The target was a DUF192 domain-containing protein from an Acidimicrobiia bacterium.

Target sequence: MAAFVAAGCTDPAVETTTTTVTSSTTTTPPRIPEGLEGYETATVVLQFADEDRELLVAIADDAGERAQGLMNVTDLLDLDGMLFVFDADTEGGFWMSDTPLALTLVHFDAAGAFVSAVDMSPCPDGDCPSYLATGPYRLALEVPQGALVDLPAAIVVID

Starting nanobody, numbered sequentially along its chain: QVQLQESGGGLVAAGGSLRLSCAASGNTSSIVIVGWYRQAPGKERELVASIINNGFTRYADSVKGRFTISRDNAKNTVYLAMASLKPEDTAVYYCAALLDGPGLAGAYREKDYDYWGQGTQVTVSS

A model of the two together, with the target as the first chain:
């Protein structure tokens, strides 16, 4: 990602420099949805059979962050999703209360290997279903439905 | 090992205000969510407002703009400030706490809360 910074002055002694070309390579911070400003972000790599894909995700790695999740988020802006990180293998379910985005949830084990995936629908009314993995997991990735045409074999977290 | 004690309920005229308190004791550092629920006679208990330990708040549509949930960490107390009260706000108000545990993710349902207070009556006269 590159940002633009206008150069406001020129030096006649340096005519061959880029001073007359207003260009900027400043990287701007990613735009973060309201309510997620306190989350750390990371790049993750999804490994597919024939390619790898990088995603920028918010990291939910404490109990409060995981509990909030993507509630009230209507637009991820520059984020591609949210990665839930657990301290131990879990079989806990996910709920979509107050979560307006339709999401795909992908579970990974402690080694980052694929466990299962499930599509989750917004739940505007209070009796929301629980969405479960097919086995124990350590990481769970939420992305907008349709963002993944194929399912990944693994995930790698890059800081 | 968490105890919750509600206070601040009572009788108030329509248009009035009350502030409910939920004082927590015991292993309070494990609390992730505190919720206020209410139950009117003959009705199902319903969420009024909740607050997550990171400060994120939720409100029922019926109370948005009139009620405010807040937390004082020094006193281990969560408040529900209720303004512009209406007769339909008449109910027993309950405080509930959800504690940290493995697999805690996403928004939580009423049945998932670990501890509940005894409730405090709010009556709004017309």
């Amino acid at each position: 990602m590159a940002a633009f910074v206008a150069a406001g002055c020129t030096d006649p002694a340096v005519e061959t420099t880029t001073t007359t070309v207003t260009s900027s390579t400043t990287t701007t911070p990613p735009r973060i949805p309201e309510g997620l400003e306190g989350y750390e972000t990371a790049t993750v790599v999804l490994q597919f059979a024939d390619e790898d894909r990088e995603l920028l995700v918010a990291i939910a790695d404490d109990a409060g962050e995981r509990a909030q999740g993507l509630m009230n988020v209507t637009d991820l802006l520059d984020l591609d999703g949210m990665l839930f990180v657990f301290d131990a293998d879990t079989e806990g379910g996910f709920w979509m209360s107050d979560t307006p985005l339709a999401l795909t949830l992908v579970h990974f084990d402690a080694a980052g290997a694929f466990v299962s995936a499930v599509d989750m629908s917004p739940c505007p009314d209070g009796d929301c279903p629980s969405y479960l993995a097919t086995g124990p997991y350590r990481l769970a990735l939420e992305v907008p439905q349709g963002a993944l045409v194929d399912l990944p074999a693994a995930i790698v977290v890059i800081d | 090992q968490v105890q919750l004690q509600e206070s601040g309920g009572g009788l108030v005229a329509a248009g009035g205000s009350l502030r409910l308190s939920c004082a927590a004791s015991g292993n309070t550092s494990s609390i992730v969510i505190v919720g206020w629920y209410r139950q009117a006679p003959g009705k199902e208990r319903e969420l009024v407002a909740s607050i997550i330990n990171n400060g994120f708040t939720r409100y029922a549509d019926s109370v948005k703009g009139r009620f405010t949930i807040s937390r004082d960490n020094a006193k281990n107390t969560v408040y529900l400030a209720m303004a512009s009260l209406k007769p339909e706000d008449t109910a027993v108000y309950y405080c509930a706490a959800l504690l940290d545990g493995p697999g805690l993710a996403g928004a939580y349902r009423e049945k998932d809360y670990d501890y509940w207070g005894q409730g405090t009556q709010v009556t709004v006269s017309s």

All structures and effects described here were computed, and none was measured in an experiment.

In round 1, the binder mutation F56→I was predicted to impair binding severely. The phenylalanine, in CDR2, had rested against target Q68 and M71, whereas isoleucine reached only Q68. New contacts appeared elsewhere, but they apparently could not replace a broad ring spanning both residues. The starting design remained the running best.

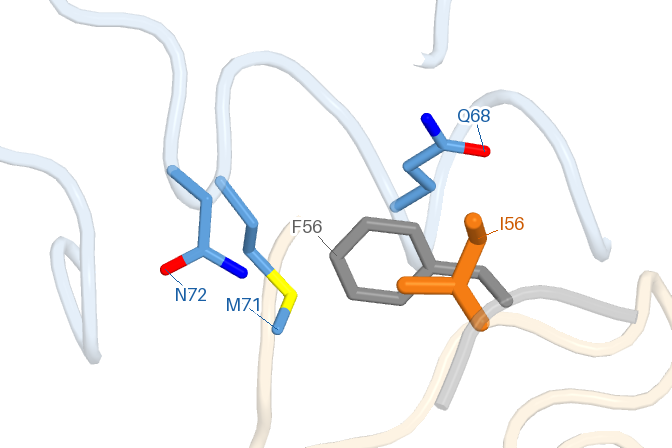
F56→I beside target Q68, M71 and N72, with the old side chain gray, the new one orange and target residues blue. Throughout, dashed lines are the polar contacts of just the one model drawn; a bond that most other predictions lack is treated as absent in the text.

Round 2 tested I52→M, and the predicted effect was strongly negative. This CDR2 isoleucine had nestled against G64, A67 and Q68 on a target helix. With methionine the binder could not be placed reliably, so the cause is uncertain, although a compact, branched side chain may fit that surface better than a long, flexible one.

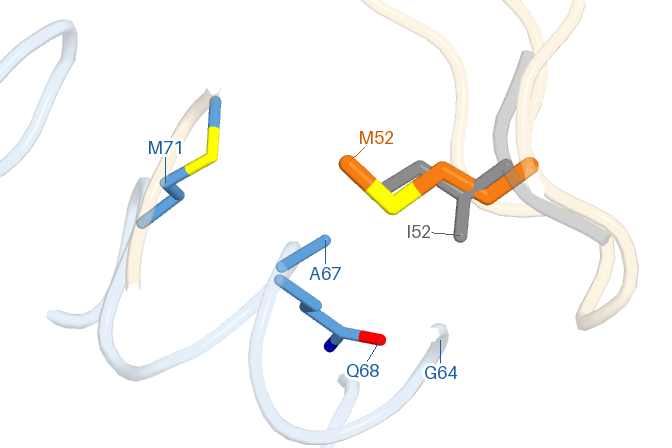
I52→M with target G64, A67, Q68 and M71.

V32→N + F56→Q + G106→R, in round 3, was predicted to diminish binding greatly. In CDR1, V32 had touched target A63, while F56 had covered target Q68 and M71, and the CDR3 residue G106 had formed a backbone hydrogen bond with target R66. Two nonpolar side chains became polar and a glycine became bulky and charged. No dependable model of the complex emerged, and the mutations could not be judged separately.

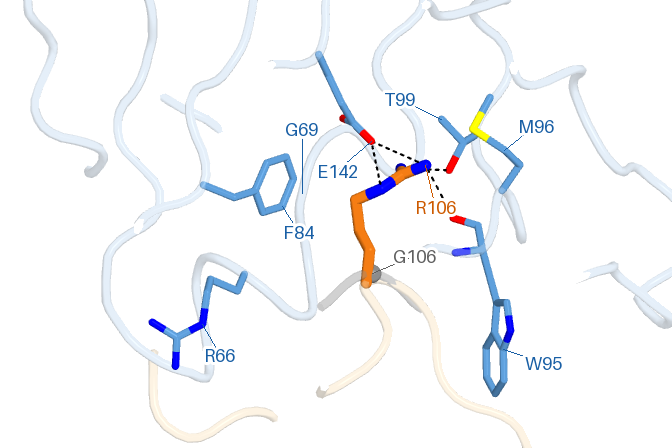
G106→R among target R66, G69, F84, W95, M96, T99 and E142.

Round 4 combined V34→M + A107→G + R109→Y and was predicted to boost binding greatly. Binder position 34 had no stable target contact before or after. In CDR3, G107 gave up the alanine's contact with target M71 but kept its backbone hydrogen bond to A67, and Y109 lay against target W95, as the arginine had. Binder G103 gained a backbone hydrogen bond to W95, and binder L104 met A67. Glycine may have let the loop settle closer, and tyrosine offers tryptophan an aromatic partner, but no mutation could be credited alone. All three entered the running best.

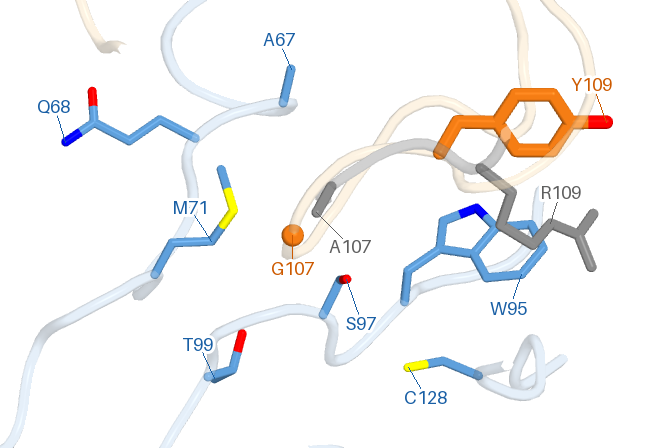
A107→G and R109→Y with target A67, Q68, M71, W95, S97, T99 and C128.

For D100→E in round 5, the predicted effect was essentially neutral. Both side chains touched target A63 from CDR3 and carried the same charge, so the extra methylene seemed to matter little. The running best kept aspartate.

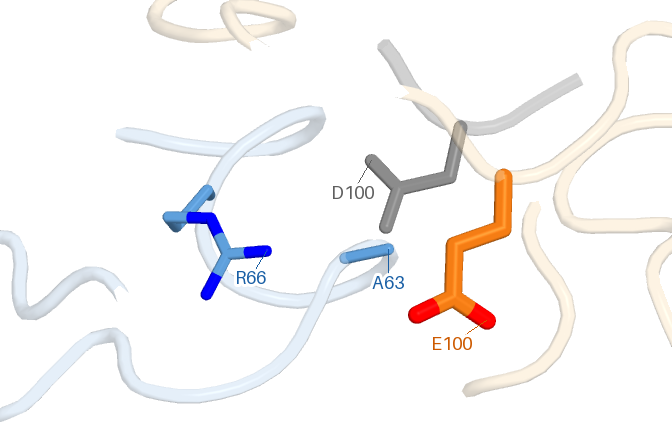
D100→E near target A63 and R66.

Round 6 introduced I33→Y, with a large negative predicted effect. The CDR1 isoleucine had only grazed target A67, and tyrosine found no lasting contact. The losses appeared in CDR3, where G103 and Y109 parted from target W95 and G106 lost its hydrogen bond to target R66. A large ring at position 33 may have disturbed the seating of that loop.

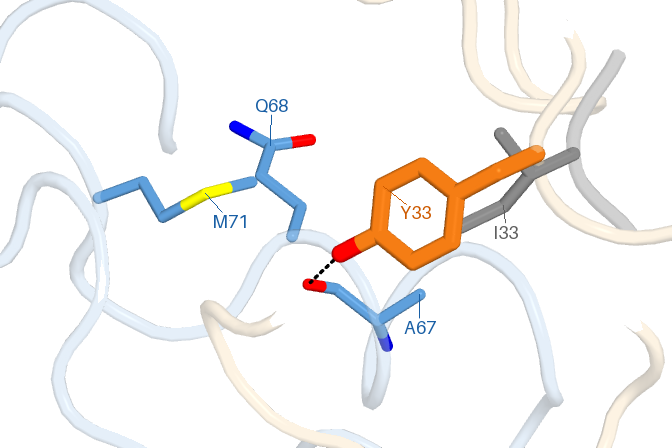
I33→Y with target A67, Q68 and M71.

In round 7, G106→E + G107→A + Y109→R was predicted to impair binding markedly. Binder E106 kept the backbone bond to target R66 and added contacts with G69 and the backbone of L70, but it brought its negative charge close to target E142. Binder A107 lost the glycine's hydrogen bond to target A67, while R109 still touched target W95. The backbone bonds from binder G103 and A105 to W95 also disappeared. Charge repulsion and a reshaped loop were both plausible causes, especially as two mutations from round 4 had been reversed.

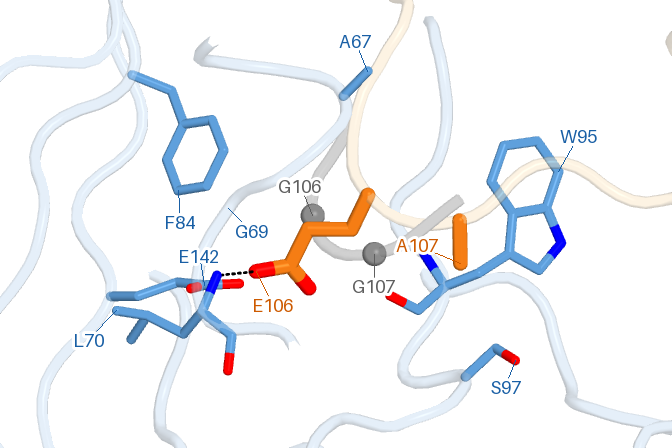
G106→E and G107→A with target A67, G69, L70, F84, W95, S97 and E142.

The predicted effect of N53→Q + R58→K + Y108→L, in round 8, was negative. In CDR2, Q53 made fuller contact with target G64. Binder K58 preserved the arginine's salt bridge to target D98 and its hydrogen bond to S97, but no longer touched M71. Binder L108 reached M71 instead, while losing the tyrosine's backbone bond to target A67. Retaining the positive charge was thus not enough to protect this combination.

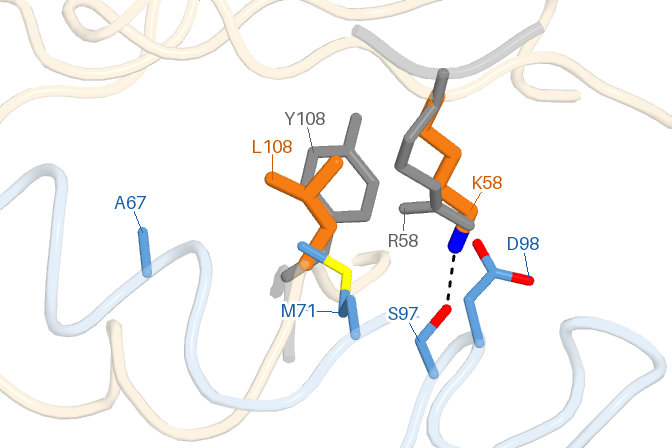
Y108→L and R58→K with target A67, M71, S97 and D98.

Round 9 brought D100→V + P102→V + Y108→H, which was predicted to diminish binding sharply. Binder V100 still touched target A63, but V102 lost the proline's faint contacts with target T90, G92 and G93. Binder H108 traded the backbone bond to target A67 for contact with W95, from which binder G103 and Y109 both withdrew. Removing a proline may have loosened CDR3, although the other mutations could equally have been responsible.

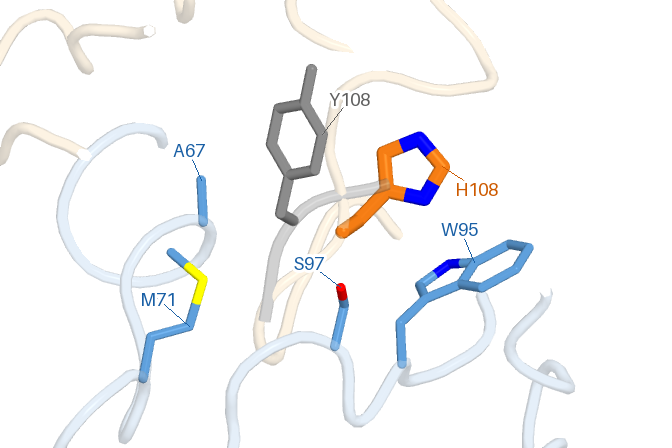
Y108→H with target A67, M71, W95 and S97.

With I33→L + N53→G + R58→G in round 10, the predicted effect was strongly negative. Binder I33 and N53 had only skimmed the target, whereas R58 had engaged target M71, S97 and D98. Loss of that side chain and its salt bridge was the obvious suspect, but the binder's position was too uncertain to confirm it.

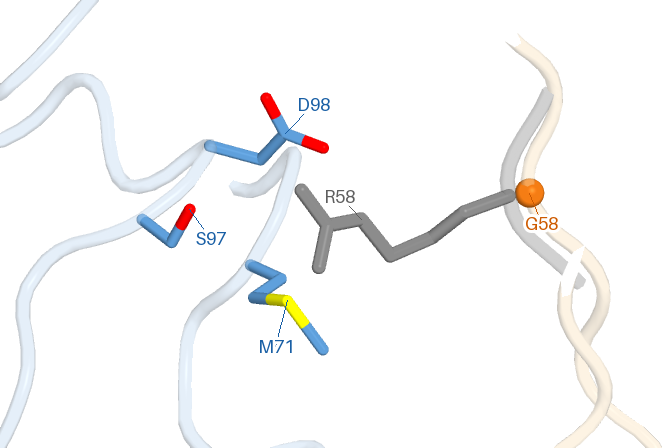
R58→G, overlaid on the earlier design's pose, with target M71, S97 and D98.

Round 11 tested G106→M alone, and it was predicted to impair binding heavily. Methionine reached target F86 and F94, but the binder shifted and the backbone bond to target R66 vanished. Neighbouring binder residues let go too: G103 of target W95, L104 of A67 and A105 of F94. The original arrangement seemed to depend on glycine's small size or backbone freedom, and the new hydrophobic contacts did not compensate.

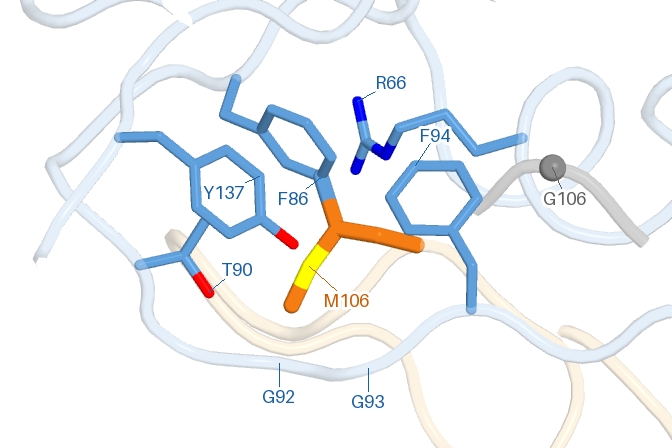
G106→M, with the old binder overlaid on the new pose, among target R66, F86, T90, G92, G93, F94 and Y137.

I33→V, in round 12, was predicted to improve binding. Valine lost the isoleucine's marginal contact with target A67, yet binder G106 gained a backbone hydrogen bond with target S97, and binder Y109 reached target C128. Set beside the tyrosine result, this suggested that position 33 acts indirectly, with a smaller side chain leaving CDR3 room to settle. V33 joined the running best.

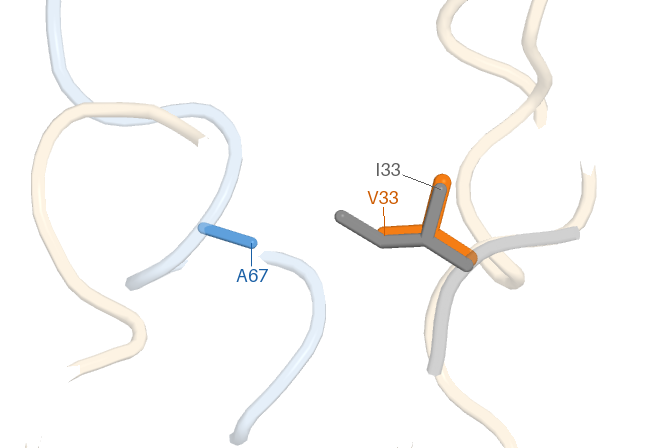
I33→V beside target A67.

In round 13, P102→R had a large negative predicted effect. The proline had only brushed target T90, G92 and G93, and the variant gave no trustworthy binding geometry. Such light contacts hardly explained the result, so the proline may matter mainly for the shape of CDR3.

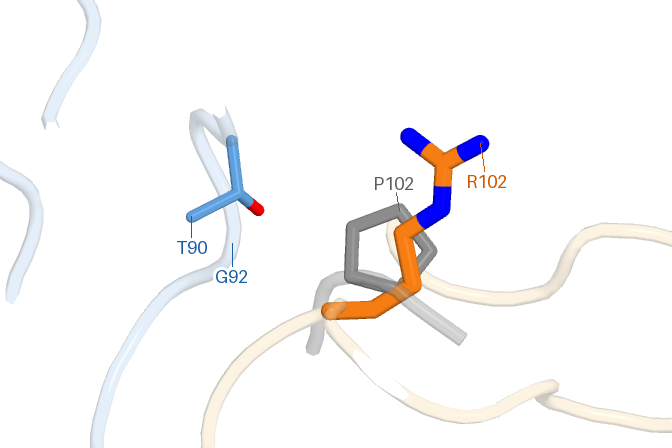
P102→R near target T90 and G92.

Round 14 tried F56→T, which was predicted to diminish binding substantially. Threonine touched and hydrogen-bonded to target Q68, and binder N54 gained a bond to the backbone of target G64. However, position 56 no longer reached target M71, and binder Y109 lost C128. As with isoleucine, a smaller side chain apparently could not stand in for the ring, even with added hydrogen bonds.

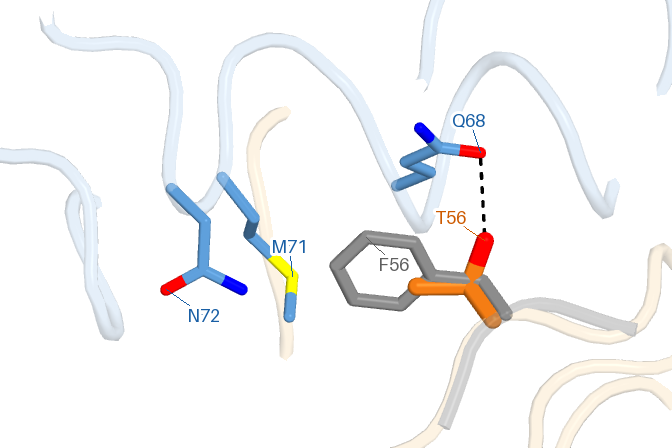
F56→T with target Q68, M71 and N72.

For A105→W + G106→W + G107→T in round 15, the predicted effect was severely negative. The three small binder residues had formed backbone bonds with target W95, R66, S97 and A67, and A105 had sat against target F84 and F94. All these interactions disappeared. The tryptophans lay against the target helix instead, and T107 met target S130. This stretch of CDR3 had probably become too bulky to approach the target's backbone.

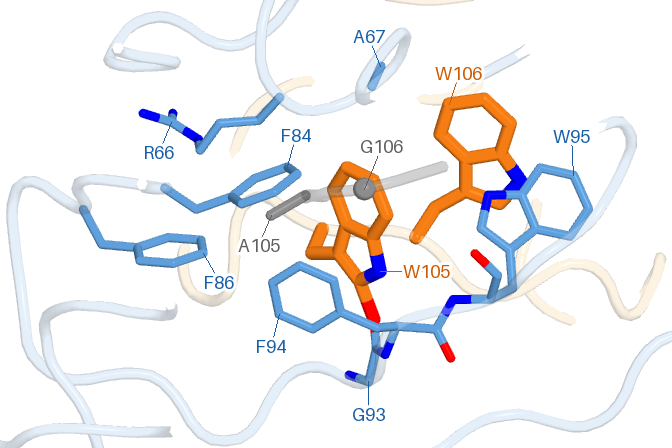
G106→W and A105→W, with the old binder overlaid on the new pose, among target R66, A67, F84, F86, G93, F94 and W95.

Round 16 combined N53→T + D100→N + G107→T and was predicted to impair binding greatly. In the running best, N53 lightly touched target G64, D100 lay against target A63 and formed a salt bridge with R66, and G107 hydrogen-bonded to the backbone of target A67. The variant could not be positioned with confidence. Losing the charge at 100 or crowding position 107 might each have contributed.

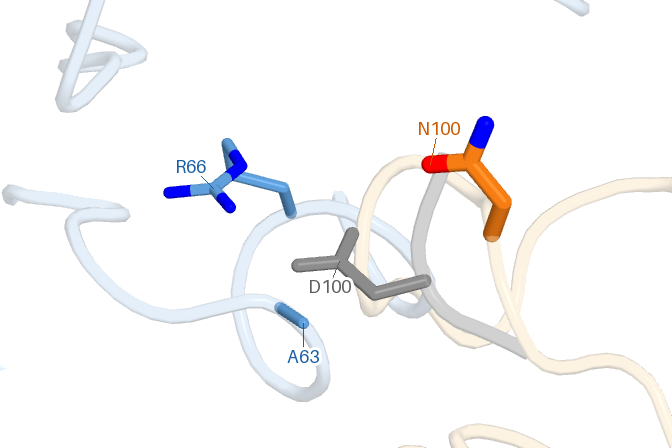
D100→N, overlaid on the earlier design's pose, with target A63 and R66.

The best design overall came from round 12 and carried I33→V + V34→M + A107→G + R109→Y. Its modelled interface was confidently placed, and it was predicted to bind far better than the starting nanobody.

Final sequence: QVQLQESGGGLVAAGGSLRLSCAASGNTSSIVVMGWYRQAPGKERELVASIINNGFTRYADSVKGRFTISRDNAKNTVYLAMASLKPEDTAVYYCAALLDGPGLAGGYYEKDYDYWGQGTQVTVSS

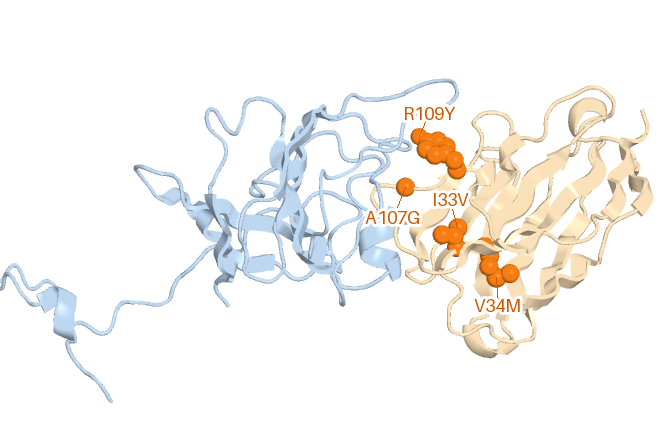
The whole final complex, with the target pale blue, the binder pale orange and the side chains that differ from the start as orange spheres.

The predictions favored a binder that gripped the target's A63–Q68 helix and the loop around W95 together. In CDR3, this called for small residues, A105, G106 and G107, whose backbones bonded to target R66, A67, W95 and S97, supported by the backbones of G103 and Y108. Binder Y109 lay against target W95, S97 and C128, while P102 probably helped shape the loop. An acidic residue suited binder position 100, near target R66.

Outside CDR3, the favored design had V32 against target A63 and a small valine at 33. It placed branched I52 against the helix, N54 in a hydrogen bond with target Q68, aromatic F56 across Q68 and M71, and positively charged R58 opposite target D98. The predictions argued against bulk at binder positions 33 and 105–107, smaller side chains at 56, methionine at 52, arginine at 102 and probably a negative charge near target E142. New side-chain contacts did not pay off when they came at the expense of CDR3's backbone hydrogen bonds.